The surface that the binder covered was a face of β-strands bordered by helices, where nonpolar side chains lay among polar and charged ones. It belonged to a DUF4252 domain-containing protein from Prevotellaceae, and the binder was a nanobody (VHH) of 113 residues. All structures and binding outcomes here were computed rather than measured.

Target sequence: MLTMLPIWGCAQAQQGLNVGALFDGKVVTKAQMRDAEVVEVKVKGRALSKYNLDFYRSYGFQATPEQKAKVDEMVERDRQNAVSSETTRKDGGTTVILTMTPDGPVNRFLCYIAKHNGKRTTLNVVYMEGRVRNIGELRRLIK

Starting nanobody, numbered sequentially rather than by an antibody scheme: DVQLQASGGGSVQAGGSLRLSCVASQNVFSNGYVGWYRQVPGSQRERVALIHNQITAYAGSVEGRFTISRDNAKNSIYLQMNNLKPEDSAVYYCRALSSGNYWGQGTQVTVSS

Modelled complex:
Amino acid sequence: MLTMLPIWGCAQAQQGLNVGALFDGKVVTKAQMRDAEVVEVKVKGRALSKYNLDFYRSYGFQATPEQKAKVDEMVERDRQNAVSSETTRKDGGTTVILTMTPDGPVNRFLCYIAKHNGKRTTLNVVYMEGRVRNIGELRRLIK
Amino acid sequence: DVQLQASGGGSVQAGGSLRLSCVASQNVFSNGYVGWYRQVPGSQRERVALIHNQITAYAGSVEGRFTISRDNAKNSIYLQMNNLKPEDSAVYYCRALSSGNYWGQGTQVTVSS
């Protein structure tokens, strides 16, 4: 039986990123994931070729204020190490887009979207890497 | 208040096809996570097919046989299910996770051998 533990390559794919802890289950516990509140998408290979990406990973969930505070801190730490950042605040939400330091020919991007829904905020954290040149080429993909 | 209405389930023999539809009362499928889950009595809901930012992902057991699609003009998503197998029998639920977390009430699919 192959049991996937947090040491599985998530941290490797998001090398040096603080938000890696979210993907590793350090914000939403395993028991909380069983309520089907967390949604993850992880794709690599040919499905991404039209976006010039090699890897796409997203993690979405309905966050409590405490969970949101943790993710905000992780994103802020990654922003401090980003090449550039864009923050848009408007009705019901915030979008942060970070361009991270490239890894050789591989460009890396982080998108953090927080949308309010009454007591909770829906958080989406998206990590992307590949030959895509900049976030502008990805705007049709990221909504 | 947002409602998701799933339909298109039914009984079919193995090897057959069905197309599920899910209509939302508001525009909730345009962004965020949208998709289909299924549940067999006594088991947890499992992911079947998802769309996020135009990227699709499928459970390994249905890849190549099922296709998710979205029609934002009709506030609808669909699941085309081909080459159905008895193990695909379940209640299928549509879901949208955007600013809110919304589930349809389910539609039964029964595949007989």

In the starting model, the binder's CDR1 loop laid Tyr33 across the strands, CDR2 reached toward the helices, and CDR3 sat near target Gln62, Asn117 and Thr122. Each variant was made from the best design so far, called the reference, and compared with it.

## Variant 1: S30D+Y33N+N53T

Computed for S30D+Y33N+N53T: far weaker binding, with no reliable pose. In the reference, binder Tyr33 had covered target Val39, Val41, Ser58, Gly60 and Asn124, and binder Asn53 had hydrogen-bonded to target Tyr56. Binder Ser30 had no steady partner. Disturbing two contact sites together may have been too much, but no single swap could be blamed.

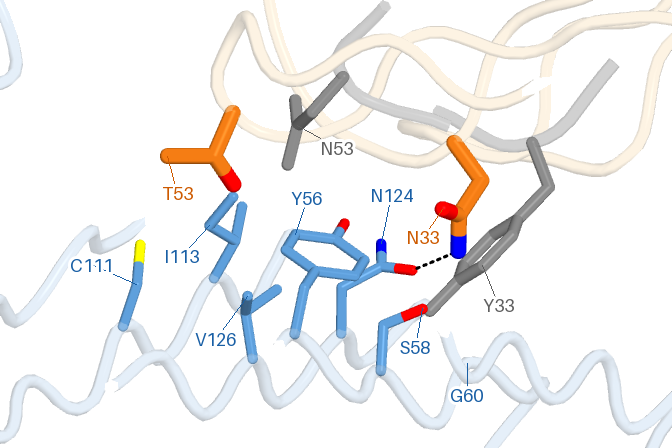
Y33N and N53T are shown with old side chains in gray, new ones in orange, and target residues, including Tyr56, Ser58 and Asn124, in blue. Each close-up shows one of several predicted models, with close polar atoms joined by dashes; the text goes by what most predictions agree on, which may be fewer bonds.

## Variant 2: Y33F+L97R

With Y33F+L97R, predicted binding weakened greatly, and the nanobody could not be placed with confidence. The first swap kept a ring and removed its hydroxyl. The second put a long, charged side chain where leucine had rested on target Val39, Gln62 and Thr122. Partly burying a charge is often costly, although this pair did not separate the two effects.

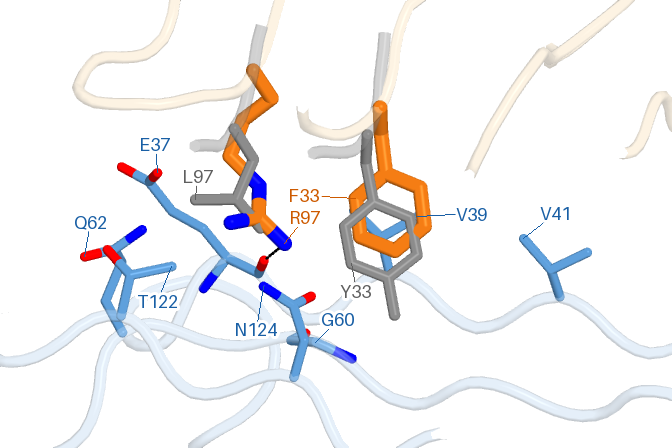
Y33F and L97R appear with target Val39, Val41, Gln62 and Thr122.

## Variant 3: Y33Q

The thing to know about Y33Q is that it sharply weakened the modelled interaction, leaving no trustworthy pose. Binder Tyr33 had combined packing with hydrogen bonds to target Ser58 and the backbone of Tyr59 and Gly60. Glutamine can also form hydrogen bonds, so the loss suggested that the flat ring against the target's valines mattered.

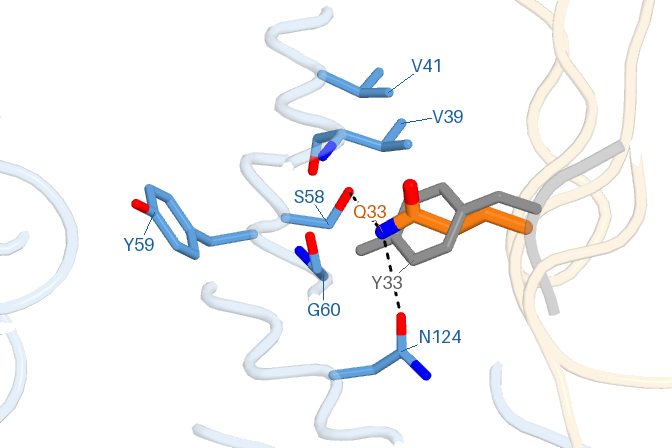
Y33Q is shown near target Val39, Val41, Ser58 and Gly60.

## Variant 4: N53D+S99T

The computed result for N53D+S99T was weaker binding. Binder Asp53 kept the hydrogen bond to target Tyr56, and binder Thr99 kept the backbone bonds to target Asn117 and Thr122, so the contacts did not explain the decline. One possibility was the cost of a negative charge beside the target's nonpolar Leu141 and Ile142.

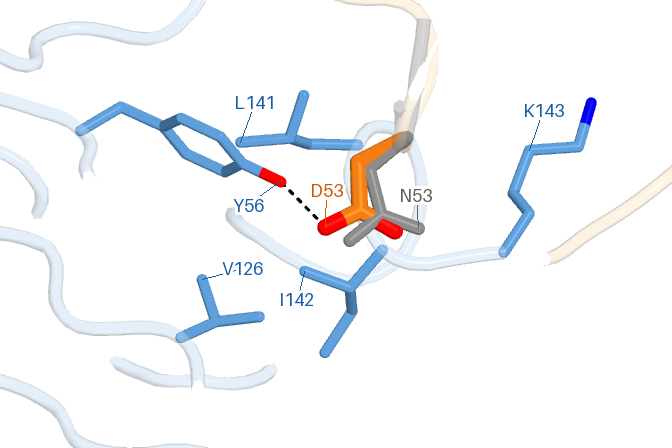
N53D is drawn with target Tyr56, Leu141 and Ile142.

## Variant 5: F29I+I55V

With F29I+I55V, predicted binding held about steady, and the reference stayed. Binder position 29 had no consistent contact before or after. The shorter binder Val55 lost target Tyr51 but still met Val43, Leu48, Tyr56 and Leu141, apparently enough of that hydrophobic patch. Elsewhere, a hydrogen bond to target Glu37 appeared and one to Lys115 vanished.

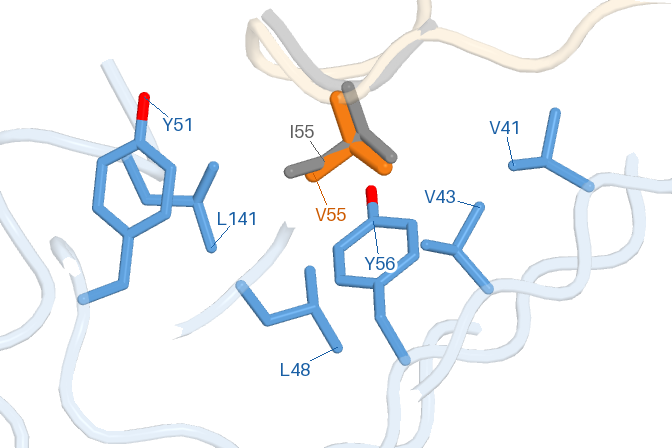
I55V appears among target Val43, Leu48, Tyr51 and Tyr56.

## Variant 6: Y33P+N53F

Y33P+N53F weakened the modelled interaction. Binder Pro33 touched only target Val39 and Asn124, without tyrosine's hydrogen bonds. Binder Phe53 lost the bond to target Tyr56 and lay against Val126 and Ile142. Reduced coverage of the strands was a plausible cause, but either swap could have masked the other's effect.

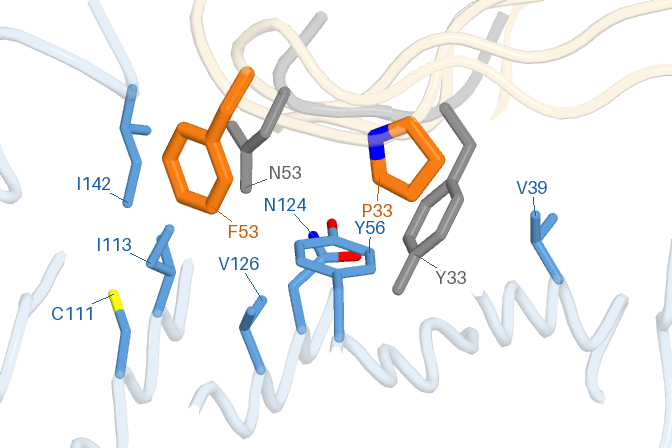
Y33P and N53F are shown with target Val39, Asn124, Val126 and Ile142.

## Variant 7: N31Q

Computed for N31Q: essentially unaltered binding, so the swap was not kept. The longer amide in CDR1 gave up a hydrogen bond to target Lys115 and leaned on target Lys143 instead. The two contacts may have been of similar value, or both minor.

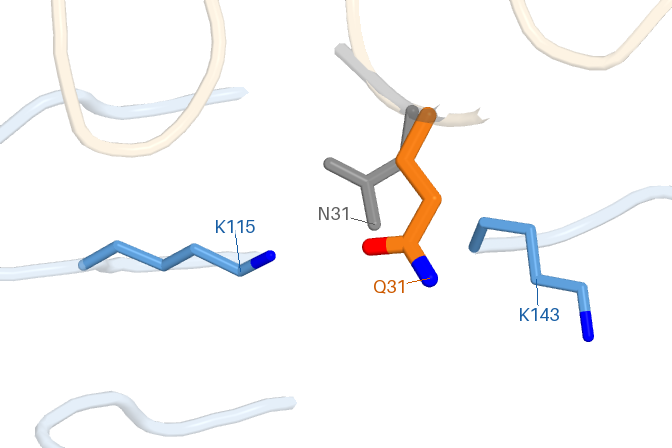
N31Q is drawn with target Lys115 and Lys143.

## Variant 8: N53F

With N53F alone, predicted binding improved, and this variant became the reference. Asparagine's hydrogen bond to target Tyr56 gave way to a ring nestled among target Tyr56, Ile113, Val126, Leu141 and Ile142. Covering that largely nonpolar pocket was apparently worth more than the bond. The result also pointed to proline as the likely liability in variant 6.

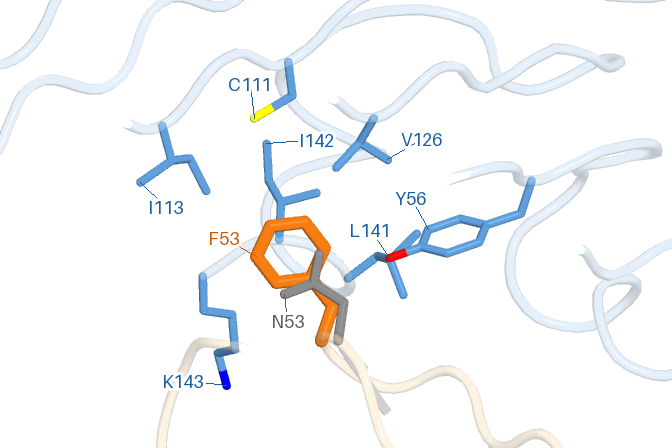
N53F appears among target Tyr56, Ile113, Val126, Leu141 and Ile142.

## Variant 9: L50T+L97G+N101M

L50T+L97G+N101M greatly weakened the predicted interaction, and no dependable pose emerged. Binder Leu50 had only grazed the target, whereas binder Asn101 had hydrogen-bonded to target Glu37. Glycine at binder position 97 removed the side chain that had met target Val39, Gln62 and Thr122, and may have loosened CDR3. Each swap's share remained unknown.

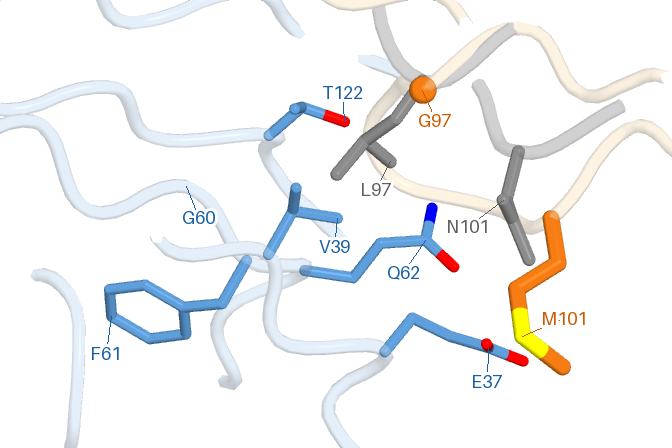
L97G and N101M are laid onto the earlier design's pose, near target Glu37, Val39, Gln62 and Thr122.

## Variant 10: Y33N+F53L+L97Y

The computed result for Y33N+F53L+L97Y was far weaker binding, again without a credible pose. The binder lost the rings that had covered target Val39 and filled the pocket at target Ile113, while gaining a bulky one near target Gln62. Variant 3 made the amide at binder position 33 a suspect, though it was not isolated here.

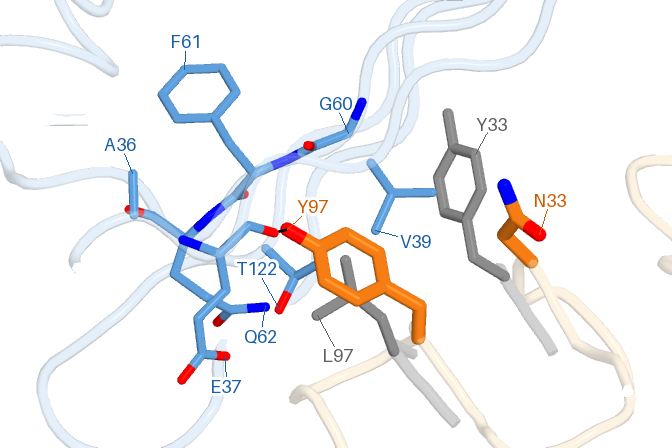
L97Y and Y33N are shown with target Glu37, Val39, Gly60 and Gln62.

## Variant 11: F53Y

With F53Y, predicted binding fell steeply. The ring still reached target Ile113, Leu141 and Ile142 but lost Tyr56 and Val126. Since the only addition was a hydroxyl, which found no hydrogen bond to the target, the pocket probably lacked either room or a polar partner for it.

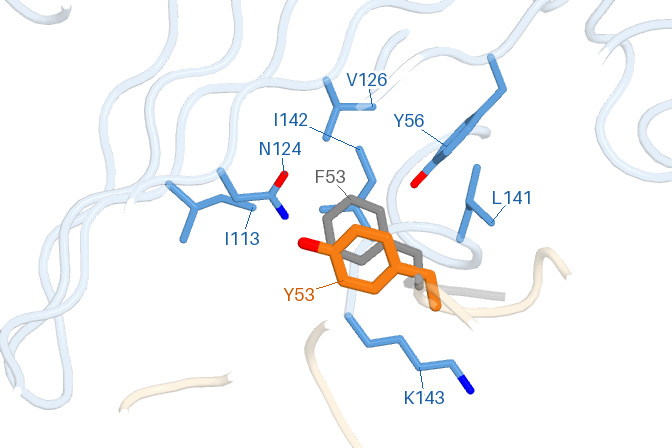
F53Y is drawn with target Tyr56, Ile113, Val126 and Ile142.

## Variant 12: Y33W+G100Y

The thing to know about Y33W+G100Y is that it greatly weakened the modelled interaction. Binder Trp33 retained only target Val39 and Val41, while binder Tyr100 pressed on target Gln62, which glycine had merely brushed. The pose shifted, and CDR2 lost a hydrogen bond to target Ser58 and some packing against Leu141. Added bulk at either site may have displaced the nanobody.

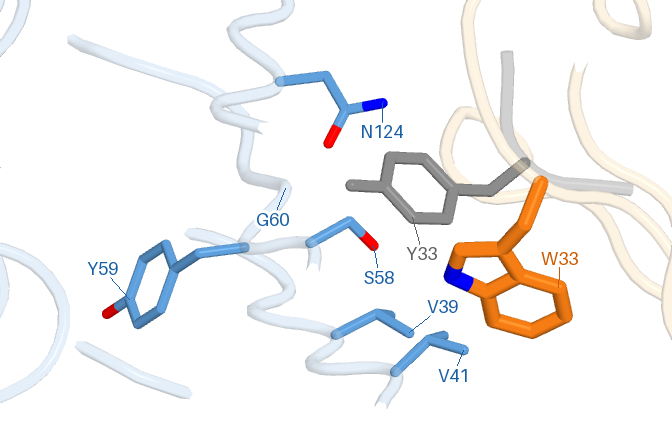
Y33W appears with target Val39, Val41, Ser58 and Asn124.

## Variant 13: Q54F+S99N

Computed for Q54F+S99N: tighter binding, so both swaps joined N53F in the reference. Binder Gln54 had touched target Tyr51 and Leu141. Its replacement spread over target Tyr51, Leu53, Tyr56, Met128, Leu138 and Ile142, a hydrophobic patch well suited to a ring, and made a backbone hydrogen bond to Tyr51.

Binder Asn99 settled against target Lys115 and Asn117, and the backbone bond to target Thr122 passed to binder Gly100. Meanwhile, binder Tyr33 lost its bonds to target Ser58 and Tyr59. The new ring seemed the likelier source of the gain, but neither swap was tested alone.

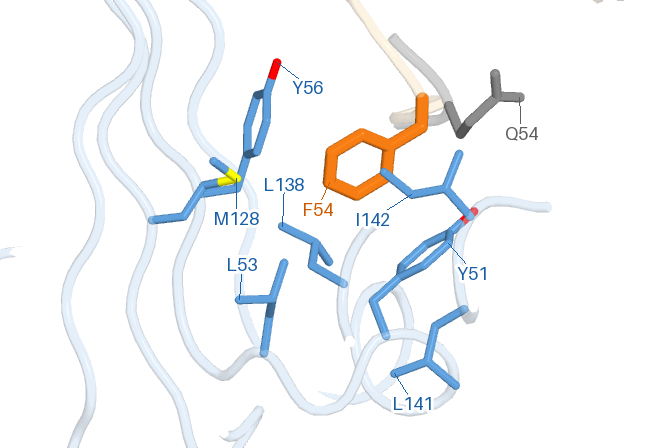
Q54F is shown among target Tyr51, Leu53, Tyr56, Met128 and Ile142.

## Variant 14: Y33M

With Y33M, predicted binding weakened. Tyrosine had been resting on target Val39 and Val41, whereas methionine met Val39 and Gly60. Hydrophobic character alone seemed insufficient here, perhaps because a flexible chain covered the strands less well than a rigid ring.

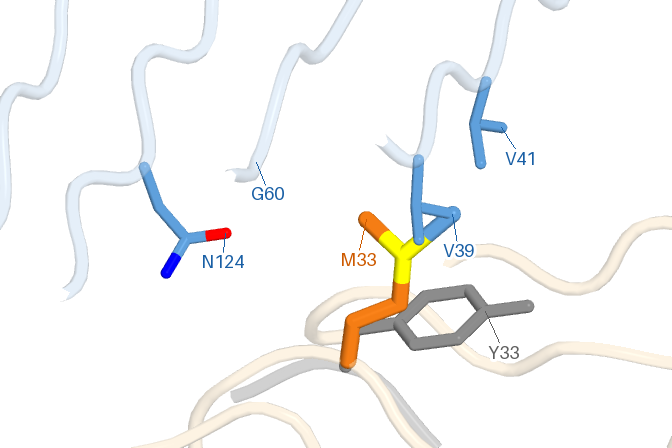
Y33M is drawn with target Val39, Val41, Gly60 and Asn124.

## Variant 15: G100D

G100D left the modelled interaction about as strong as before and was not carried forward. Aspartate exchanged a backbone bond to target Thr122 for hydrogen bonds to target Gln62 and Asn117 and a salt bridge with Arg120. Polar groups must shed water to pair up, which may explain why the added contacts brought no clear benefit.

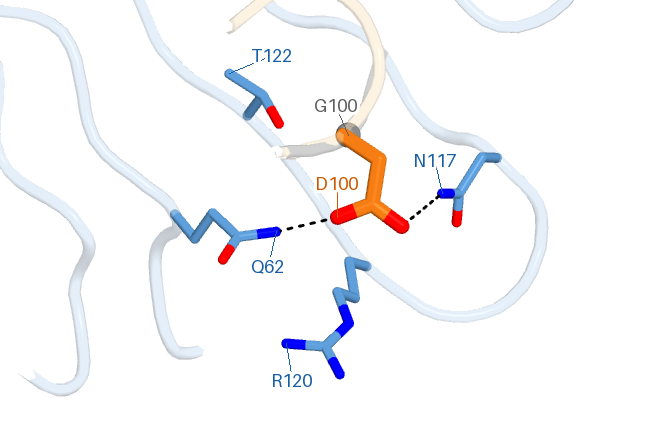
G100D appears with target Gln62, Asn117, Arg120 and Thr122.

## Variant 16: L97S+N101D

The computed result for L97S+N101D was weaker binding. Binder Leu97 had lain against target Val39, Gly60 and Thr122, while serine hardly reached the surface. Binder Asp101 replaced a hydrogen bond to target Glu37 with a nearby like charge, and binder Arg95 lost its salt bridge to that glutamate. Lost packing and repulsion could both have contributed.

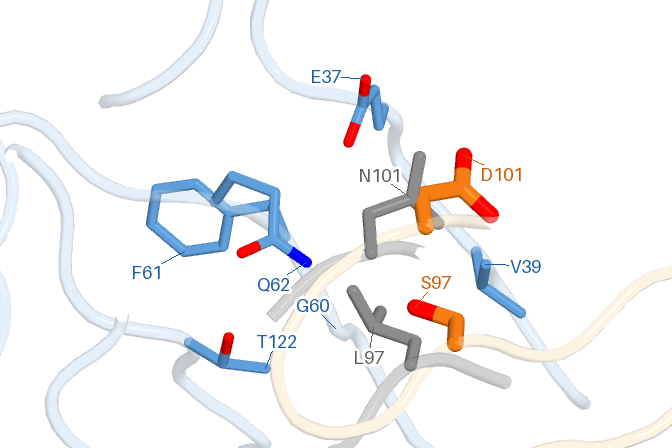
L97S and N101D are shown with target Glu37, Val39, Gln62 and Thr122.

## Variant 17: Y33F+H52S+S98A

With Y33F+H52S+S98A, predicted binding improved, and all three swaps entered the reference. Binder Phe33 kept contact with target Val39 but not Val41. The small binder Ser52 preserved histidine's hydrogen bonds to target Tyr56 and Ser58, lost the one to Asn124, and fitted against Val41 and Tyr56. Binder Ala98, like serine, only skimmed the target.

A closer fit of CDR2 was one possible reason, although the credit could not be divided. The tolerance of Phe33 here cast suspicion on L97R in variant 2.

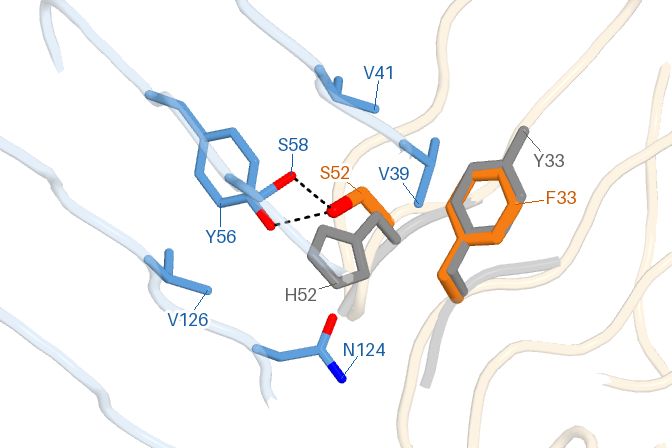
H52S and Y33F are drawn with target Val39, Val41, Tyr56 and Ser58.

## Variant 18: F53H

The thing to know about F53H is that it severely weakened the predicted interaction. Histidine retained target Ile113 and Asn124 but lost Val126, and the neighbouring binder Ser52 lost its packing and its backbone bond to target Tyr56. As with tyrosine, a more polar ring seemed poorly suited to this pocket.

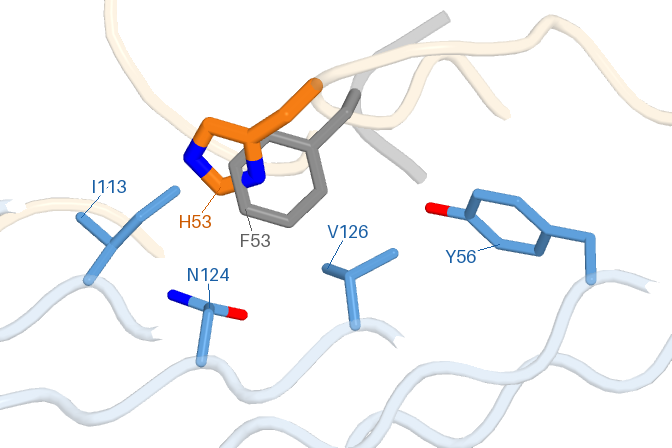
F53H appears with target Tyr56, Ile113, Asn124 and Val126.

## The resulting design

The best design overall was variant 17, which carried Y33F+H52S+N53F+Q54F+S98A+S99N and was predicted to bind far better than the starting nanobody.

Final sequence: DVQLQASGGGSVQAGGSLRLSCVASQNVFSNGFVGWYRQVPGSQRERVALISFFITAYAGSVEGRFTISRDNAKNSIYLQMNNLKPEDSAVYYCRALANGNYWGQGTQVTVSS

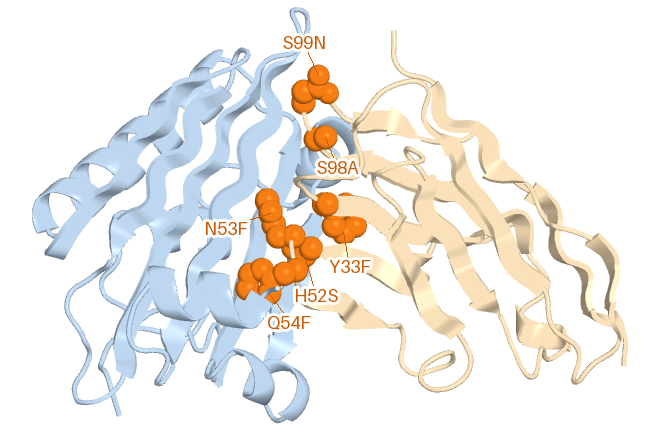
The whole final complex is shown with the target in pale blue, the binder in pale orange, and side chains that differ from the start as orange spheres.

## What the target wanted

The predictions favored a hydrophobic CDR2 where the target's strands met its helices. The clearest case was binder Phe53, beside target Ile113 and Val126, which outperformed asparagine, tyrosine and histidine in single swaps. Binder Phe54 covered the patch around target Tyr51 and Met128, and a small Ser52 hydrogen-bonded to target Tyr56 and Ser58, though each arrived with other swaps. Binder position 55 suited a branched aliphatic side chain, with valine apparently doing about as well as isoleucine.

Across the strands, the models favored phenylalanine or tyrosine at binder position 33, over target Val39. In CDR3, the best designs kept Leu97 near target Thr122, a neutral Asn101 beside target Glu37, and backbone hydrogen bonds to target Asn117 and Thr122. Support for binder Leu97 and Asn101 came only from combined swaps.

The predictions argued against polar rings at binder position 53 and flexible chains at 33. Less certainly, they also disfavored proline, asparagine or tryptophan at 33, replacing Leu97, and a negative charge at 53 or 101. Extra polar contacts from binder position 100 made little difference, and the best-supported gain in predicted binding came from fitting a nonpolar ring into a nonpolar pocket.